# Side-chain changes in a minibinder against a Brevundimonas Tat pathway signal protein

The surface this binder covers is a patch of β-strands with neighboring loops and the end of a helix, where hydrophobic side chains lie among charged and polar ones. It belongs to a Tat pathway signal protein from Brevundimonas, possibly a single domain of it. All structures and binding outcomes here are computed, and none has been measured.

Target sequence: MDRRQMITGLWASSCLMAAAPAAYAGPKAEGGSSAGGQLRMALTNATVLRRTGRRGVMSVESTLDIADGALFERAKLSQPRLNAAFNEAIQLYASRMLPHAVPDLNAITATLQRATDCVLGRAGAKVLLGTVMVT

Starting 71-residue binder: DSLYERIARLFRRLYRRAPSAGLRARFRALFDPSDDRRYRLKPLFDPDDHVVFAVVDPDGEVVAVAARRRA

A model of the two together, with the target as the first chain:
């Protein structure tokens, strides 16, 4: 058995652990459960390579819009893990940007949405971008 | 609120939320409400679903590029 064969398995295992807690979370909510809400995420920053090889910073503002009250509470409790996953996703995106490219908001939304669903173990928390800025 | 005022609030927000002294200094250098420097906004690109613009200092230098979704 090769302990290194599961790099993607380790990531999938992390997603499965998040999914299991969400699926296992106690009694089902009735129609009278707590309200959802919006969760402002920590500012996400990453280094980008500018056109002349100079380093810049990409800053991403985002919010989670969550209709389900139980998922909203779980997202609040998961913020450190969400922040870490957002940092990793944005650092990867930034590392692959061409030096003079403008940020692709659709691609950024998609990668943050995947990270959100993975951490929370389900869909239902919609990523909304604020401003994306390269300085 | 003018677009200029929105950008000023954005820079102040970035300054306050910066995780390090170096990043705080970077954001303060770009825009500081107590500074009498004047920044202009220059549209660069206006695709169907978002707006891209430059923040330009008084010397004409682009100090930032920003994008956000069209409302």
């Amino acid at each position: 058995m090769d302990r290194r064969q599961m790099i993607t398995g380790l990531w999938a295992s992390s997603c499965l652990m998040a999914a299991a807690p969400a699926a296992y979370a106690g009694p089902k909510a009735e129609g009278g459960s707590s309200a959802g809400g919006q969760l402002r995420m920590a500012l996400t920053n990453a280094t980008v390579l500018r056109r002349t090889g100079r380093r810049g910073v990409m800053s991403v503002e985002s919010t989670l819009d969550i209709a389900d009250g139980a998922l909203f509470e779980r997202a609040k409790l998961s913020q450190p893990r969400l922040n870490a996953a957002f940092n990793e996703a944005i650092q990867l995106y930034a590392s692959r940007m061409l030096p003079h490219a403008v940020p692709d908001l659709n691609a950024i939304t998609a990668t943050l949405q995947r990270a959100t669903d993975c951490v929370l173990g389900r869909a239902g928390a919609k990523v909304l971008l604020g401003t994306v800025m390269v300085t | 609120d003018s677009l200029y005022e929105r950008i000023a609030r954005l820079f102040r927000r970035l300054y306050r939320r910066a995780p390090s002294a170096g990043l705080r200094a970077r954001f303060r250098a770009l825009f500081d409400p107590s500074d009498d420097r004047r920044y202009r906004l220059k549209p660069l690109f206006d695709p169907d679903d978002h707006v891209v613009f430059a923040v330009v200092d008084p010397d004409g230098e682009v100090v930032a590029v920003a994008a956000r979704r069209r409302a």

The binder's first two helices lie over the target's Leu43, Val57, Met133 and Thr135, while its third strand pairs with the target's Val132 and Val134. Each variant is made from the current lead, initially the starting design. Changed residues are always the binder's, and their contact partners are the target's.

## Arg17Leu and Ala66Asp

This variant has leucine in place of Arg17 and aspartate in place of Ala66. Arg17 hydrogen-bonds to the Met41 backbone and touches Leu43, while Ala66 rests on Met133. Following these changes, predicted binding is greatly reduced, and no reliable complex emerges. The missing hydrogen bond or a charge beside hydrophobic Met133 could be responsible.

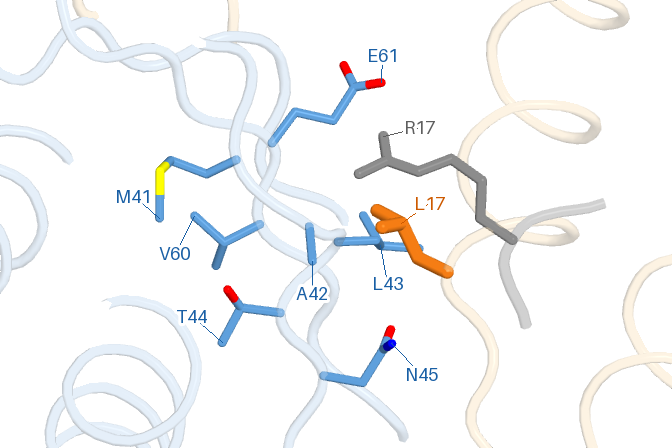
Leucine in place of Arg17, overlaid on the earlier complex near target Met41, Leu43 and Glu61, with the old side chain gray, the new one orange and target residues blue. Only one of the repeated predictions is pictured each time, with dashes for its possible hydrogen bonds; the text counts only contacts that most of the models share.

## Ala66Val

Next comes valine in place of Ala66, the third-strand residue against Met133. The variant shows essentially unchanged predicted binding and is not kept. Val66 still meets Met133, but the binder shifts: its Leu10 and Phe11 leave Met133, while its Ser20 and Leu23 reach the target's Glu61. Gains and losses may cancel.

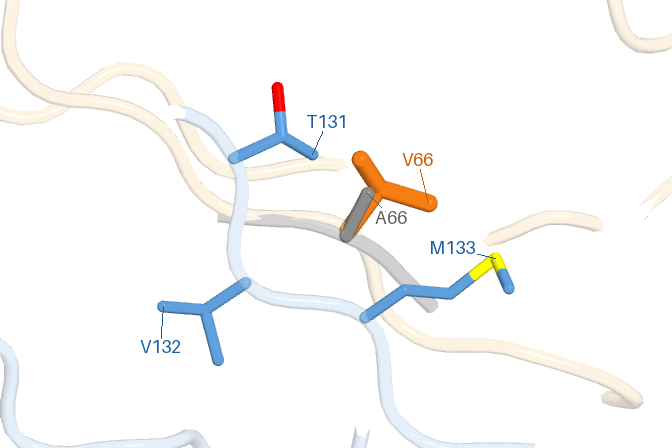
Valine in place of Ala66, with target Thr131, Val132 and Met133.

## Val63Leu

Here the change is leucine in place of Val63, which only grazes Thr135. This variant's predicted binding is weaker than the current lead's, and its placement is uncertain. So marginal a contact explains little, though β-branched valine generally suits strands better.

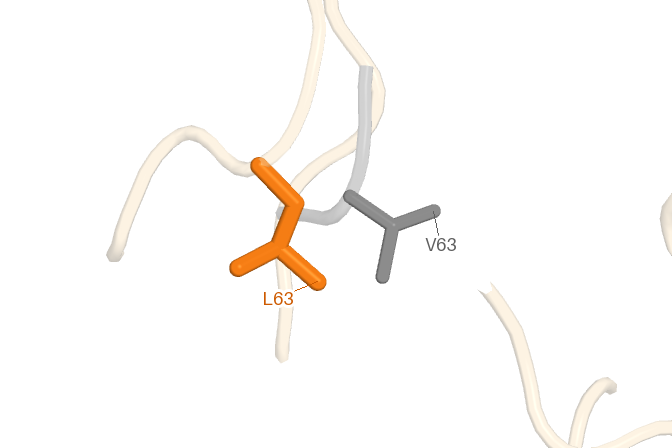
Leucine in place of Val63, with no target residue near enough to draw.

## His50Glu

This variant puts glutamate in place of His50, a second-strand residue against Leu105. Relative to the current lead, the change makes the predicted interaction stronger, and it is carried forward. Glu50 keeps the Leu105 contact. Elsewhere, binder Phe27 reaches Met133 and binder Asp49 loses its hydrogen bond to Asn106. The added packing may help, but no new salt bridge explains the gain.

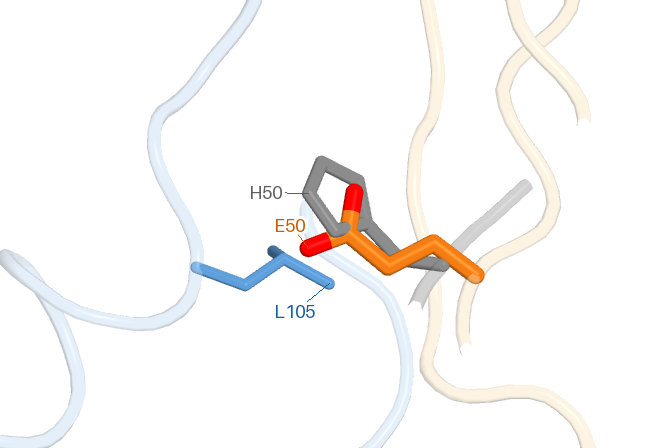
Glutamate in place of His50, beside target Leu105.

## Arg26Phe and Val65Phe

Phenylalanine goes in place of both Arg26 and Val65. Arg26 lies against Val57 and hydrogen-bonds to Thr135, and Val65 pairs with the Val134 backbone. Following these changes, predicted binding falls sharply, with no dependable binding geometry. Lost hydrogen bonds or crowding at the paired strands could each contribute.

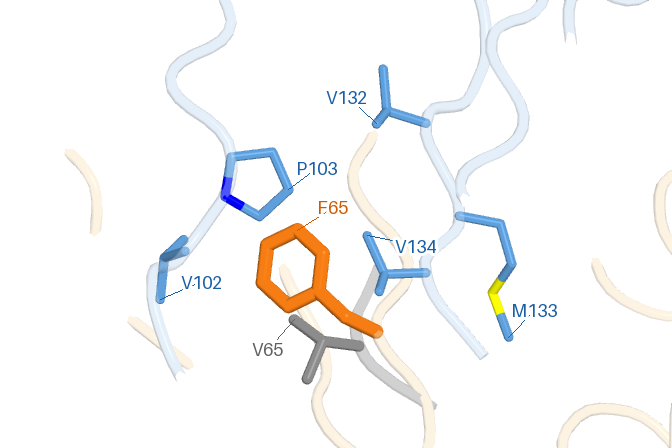
Phenylalanine in place of Val65, near target Val102, Pro103 and Val134.

## Arg17Glu, Arg37Ser and Arg69Leu

The changes are glutamate in place of Arg17, serine in place of Arg37 and leucine in place of Arg69. Arg17 now forms a salt bridge with the target's Glu61, Arg37 has no lasting contact, and Arg69 hydrogen-bonds to Asn106, Thr109 and the Leu105 backbone. The variant shows much weaker predicted binding and cannot be placed reliably. Glu17 may repel Glu61, and leucine's side chain cannot hydrogen-bond, but neither effect is isolated.

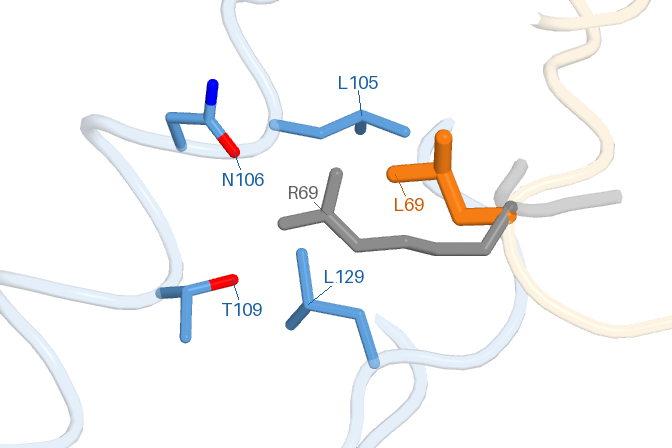
Leucine in place of Arg69, overlaid on the earlier complex near target Leu105, Asn106 and Thr109.

## Arg69Tyr

Tyrosine in place of Arg69 alters the residue bonded to Leu105, Asn106 and Thr109. Binding of this variant is computed to be far weaker than the current lead's, and no trustworthy complex forms. In this background, the rigid ring may be unable to reproduce the flexible arginine's contacts.

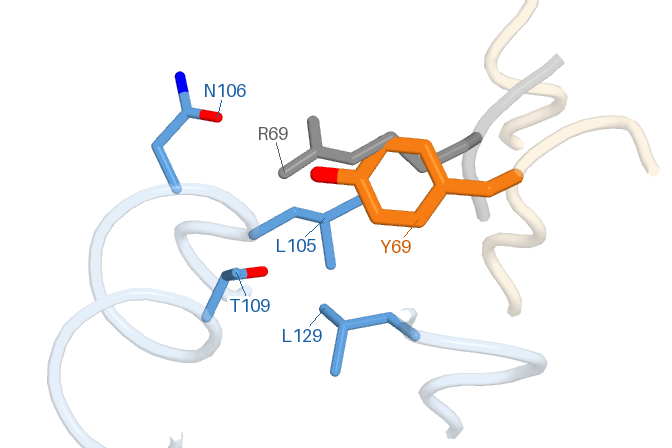
Tyrosine in place of Arg69, near target Leu105, Asn106, Thr109 and Leu129.

## Val65Thr and Ala66Val

This variant combines threonine in place of Val65, which pairs with Val134, and valine in place of Ala66, which touches Met133. Relative to the current lead, the pair strengthens the predicted interaction, and both join Glu50. The contacts are unchanged, so they do not explain the gain. Both new residues are β-branched and may steady the strand. Val66 alone was neutral in the starting design, but Thr65 is never tested alone.

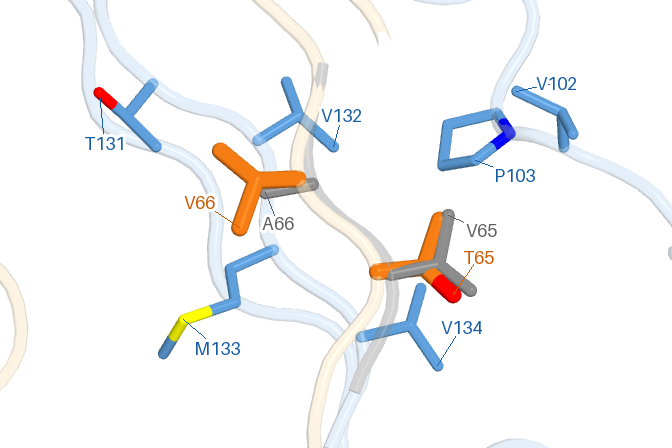
Threonine in place of Val65 and valine in place of Ala66, along target Val132, Met133 and Val134.

## Ala67Ser

Serine goes in place of Ala67, which touches Leu105 and pairs with the Val132 backbone. Following this change, predicted binding is reduced. Ser67 keeps both contacts, but the binder moves: its Phe11 leaves Met133 and its Arg13 loses a salt bridge to the target's Glu61. A hydroxyl may suit this hydrophobic spot poorly.

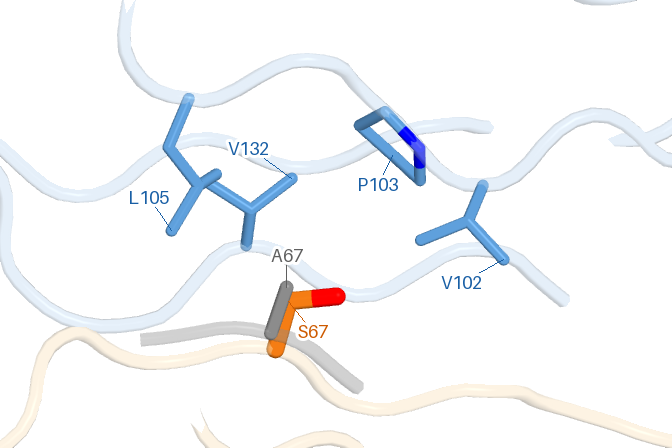
Serine in place of Ala67, near target Val102, Leu105 and Val132.

## Ala54Phe

The change is phenylalanine in place of Ala54, a second-strand residue with no persistent target contact. The variant shows reduced predicted binding. Phe54 finds no steady partner either, and the backbone of binder Val62 gains a hydrogen bond to Arg50. These contacts do not account for the decline.

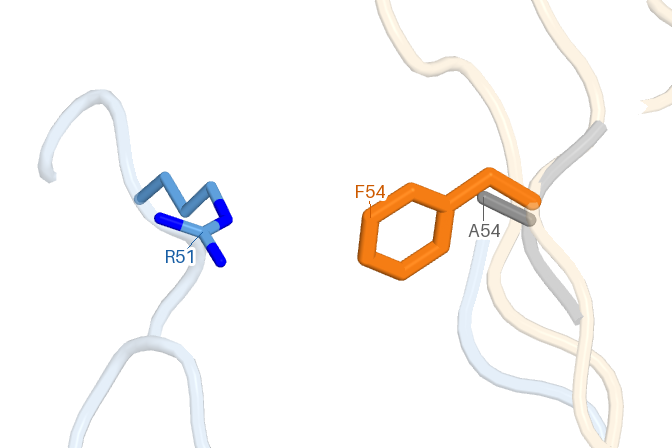
Phenylalanine in place of Ala54, near target Arg51.

## Arg13Tyr, Leu23Met and Glu50Tyr

This variant has tyrosine in place of Arg13, methionine in place of Leu23 and tyrosine in place of Glu50. Arg13 bonds to the target's Glu61 and Thr131, Leu23 touches Asn45 and Val57, and Glu50 touches Leu105. Its predicted binding is far weaker than the current lead's. Tyr13 meets Leu43 instead, Met23 keeps only Val57, and Tyr50 stays on Leu105. Binder Arg17 also loses its Met41 hydrogen bond, so eroded polar contacts are a plausible cause.

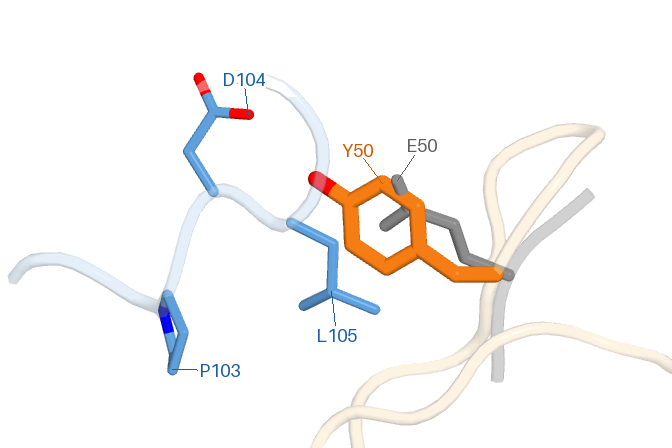
Tyrosine in place of Glu50, near target Pro103, Asp104 and Leu105.

## Arg69Ile

Isoleucine goes in place of Arg69, which lies on Leu105 and hydrogen-bonds to Asn106 and Thr109. Relative to the current lead, this weakens the predicted interaction. Ile69 merely brushes Thr131, probably because a short, nonpolar side chain can neither reach nor bond to the target helix.

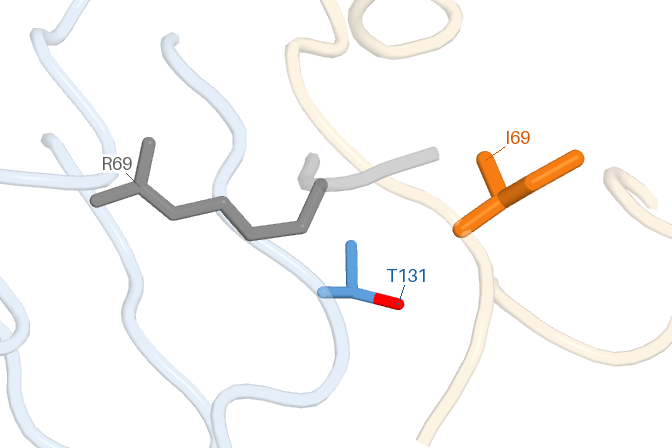
Isoleucine in place of Arg69 near target Thr131, with the old binder overlaid on the new complex.

## Leu10Lys and Glu50Asp

The changes are lysine in place of Leu10, which rests on Thr131 and Met133, and aspartate in place of Glu50, which touches Leu105. Following them, predicted binding is reduced. Neither new residue holds a contact, and the binder shifts, pulling its Phe11 off Met133 and its Leu14 off Leu43. Lysine may be too polar here, or aspartate too short.

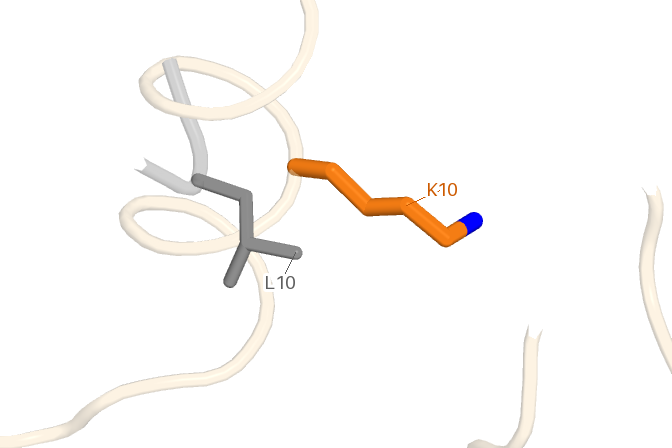
Lysine in place of Leu10, with the old binder overlaid on the new complex and no target residue near enough to draw.

## Leu30Gln, Leu44Pro and Ala64Asn

This variant carries glutamine in place of Leu30, proline in place of Leu44 and asparagine in place of Ala64. The old residues touch Thr135, Val102 (faintly) and Met133, respectively. It shows greatly reduced predicted binding, with no credible docking arrangement. Polar groups may disturb the packing, or proline may distort the binder's loop.

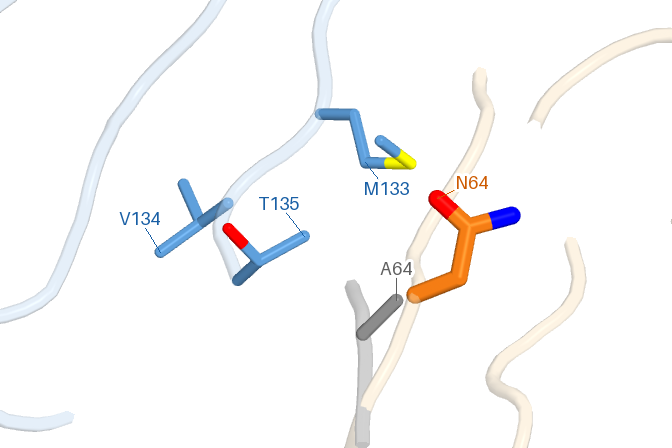
Asparagine in place of Ala64, overlaid on the earlier complex near target Met133, Val134 and Thr135.

## Arg13Asn, Val63Gln and Arg69Tyr

Here asparagine goes in place of Arg13, glutamine in place of Val63 and tyrosine in place of Arg69. Arg13 bonds to the target's Glu61 and Thr131, Val63 skims Val134 and Thr135, and Arg69 bonds to Asn106 and Thr109. Predicted binding is far weaker than the current lead's, and the binder's position is unresolved. Losing Arg13's salt bridge may matter, but the changes cannot be separated.

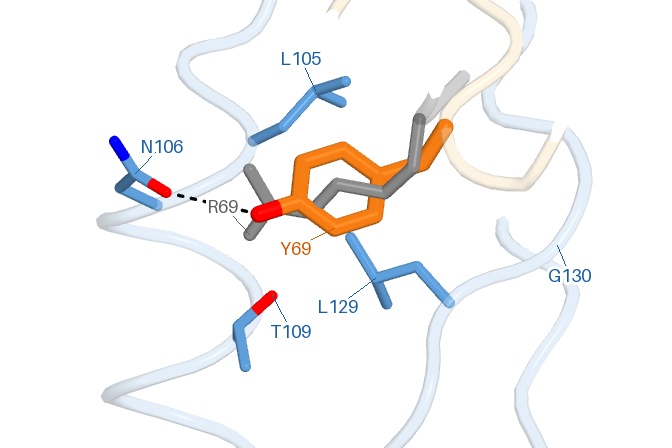
Tyrosine in place of Arg69, near target Leu105, Asn106, Thr109 and Gly130.

## Leu3Phe, Leu30Ala and Arg69Tyr

This variant has phenylalanine in place of Leu3, alanine in place of Leu30 and tyrosine in place of Arg69. Leu3 has no stable target contact, Leu30 lies on Thr135, and Arg69 engages Leu105, Asn106 and Thr109. Relative to the current lead, the predicted interaction is stronger, and all three changes are kept.

Tyr69 hydrogen-bonds to Asn106, Thr109 and the backbone of Leu105 and Asn106, and rests against Leu105 and Leu129. Phe3 makes no steady contact and Ala30 scarcely reaches Thr135, but binder Phe27 gains Leu43 and Thr135. The smaller Ala30 may let the binder settle in a way that suits both rings. Since Tyr69 fared badly in other backgrounds, the credit belongs to the combination.

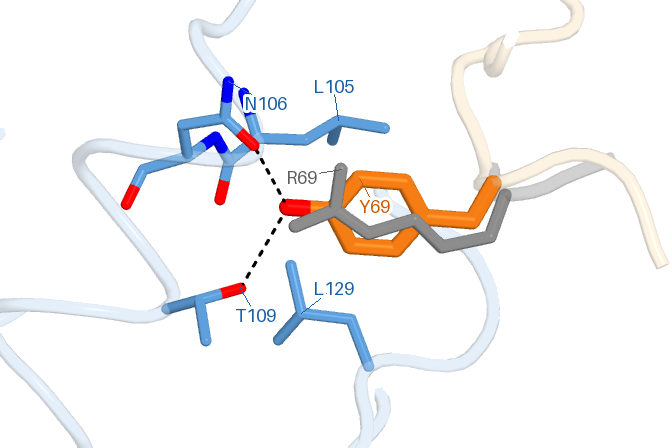
Tyrosine in place of Arg69, beside target Leu105, Asn106, Thr109 and Leu129.

## Arg26Leu

Leucine goes in place of Arg26, which lies against Val57 and Thr135 and hydrogen-bonds to the latter's backbone. Following this change, predicted binding drops steeply, and no convincing complex remains. Like phenylalanine earlier, leucine lacks a side-chain donor, suggesting that the hydrogen bond at the target's chain end matters.

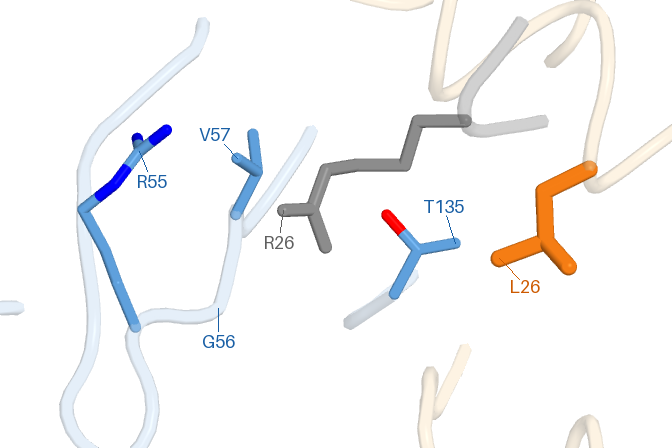
Leucine in place of Arg26, overlaid on the earlier complex near target Val57 and Thr135.

## Phe27Leu and Val62Leu

Leucine goes in place of both Phe27 and Val62. Phe27 spans Leu43, Met133 and Thr135, and the Val62 backbone hydrogen-bonds to Arg50. The variant shows much weaker predicted binding, without a reliable fit. Leucine may underfill the ring's space, though a disturbed loop at position 62 is also possible.

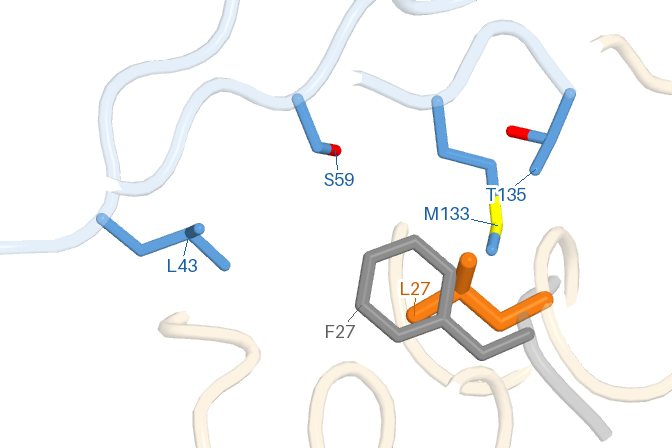
Leucine in place of Phe27, near target Leu43, Ser59, Met133 and Thr135.

## Phe27Leu, Tyr39Leu and Val62Leu

This variant puts leucine in place of Phe27, Tyr39 and Val62. Phe27 covers Leu43, Met133 and Thr135, Tyr39 has no regular target partner, and Val62 bonds to Arg50. Its predicted binding is far weaker than the current lead's, again with no settled placement. Leu39 does not rescue the pair, and the roles of positions 27 and 62 remain entangled.

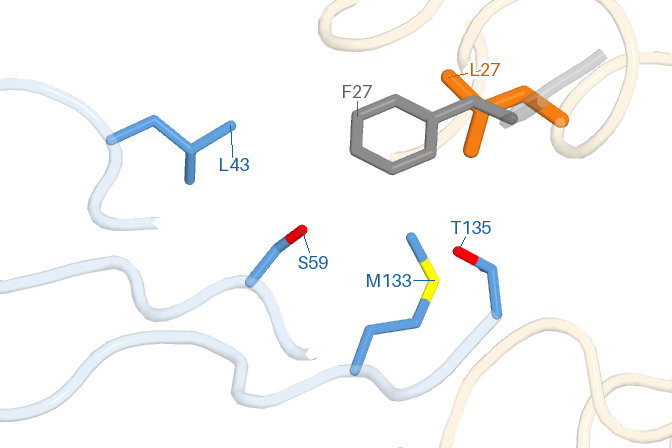
Leucine in place of Phe27, overlaid on the earlier complex near target Leu43, Met133 and Thr135.

## The resulting design

The best design carries Phe3, Ala30, Glu50, Thr65, Val66 and Tyr69. Its interface is modelled with confidence, and its predicted binding is far better than the starting design's.

Final sequence: DSFYERIARLFRRLYRRAPSAGLRARFRAAFDPSDDRRYRLKPLFDPDDEVVFAVVDPDGEVVATVARYRA

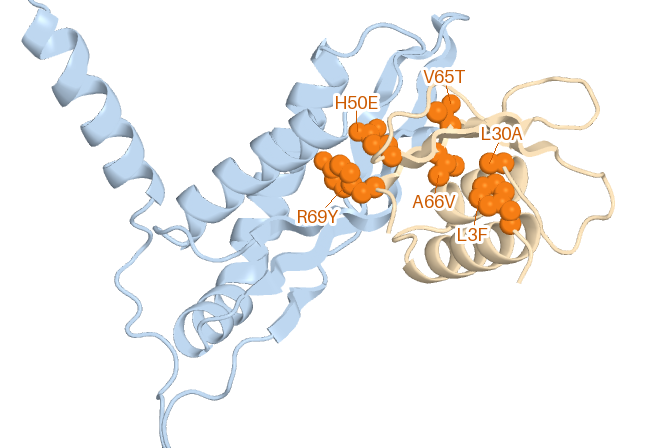
The whole final complex, with the target pale blue, the binder pale orange and side chains that differ from the start as orange spheres.

## What this target wants from a binder

The predictions favor a binder strand paired with the target's Val132 and Val134, with compact residues along it: Ala64, Thr65, Val66 and Ala67. They also favor hydrophobic cover around the target's Met133 and Thr131, supplied by binder Leu10, Phe11, Leu14 and Phe27.

At the edges, long polar side chains are preferred. Binder Arg13 and Arg17 pair with the target's Glu61, binder Arg26 bonds to the Thr135 backbone, and binder Glu50 reaches Leu105. Binder position 69 appears to need length and hydrogen bonding toward the target's Asn106 and Thr109. Arginine serves, while tyrosine is favored only alongside Phe3 and Ala30.

On the binder, the clearest things to avoid are leucine at 26 or 63, isoleucine at 69, serine at 67 and phenylalanine at 54, each of which lowers predicted binding on its own. Replacing Arg13, Arg17 or Phe27, or putting polar groups against the target's Met133, also looks unfavorable, though that evidence comes only from combined changes.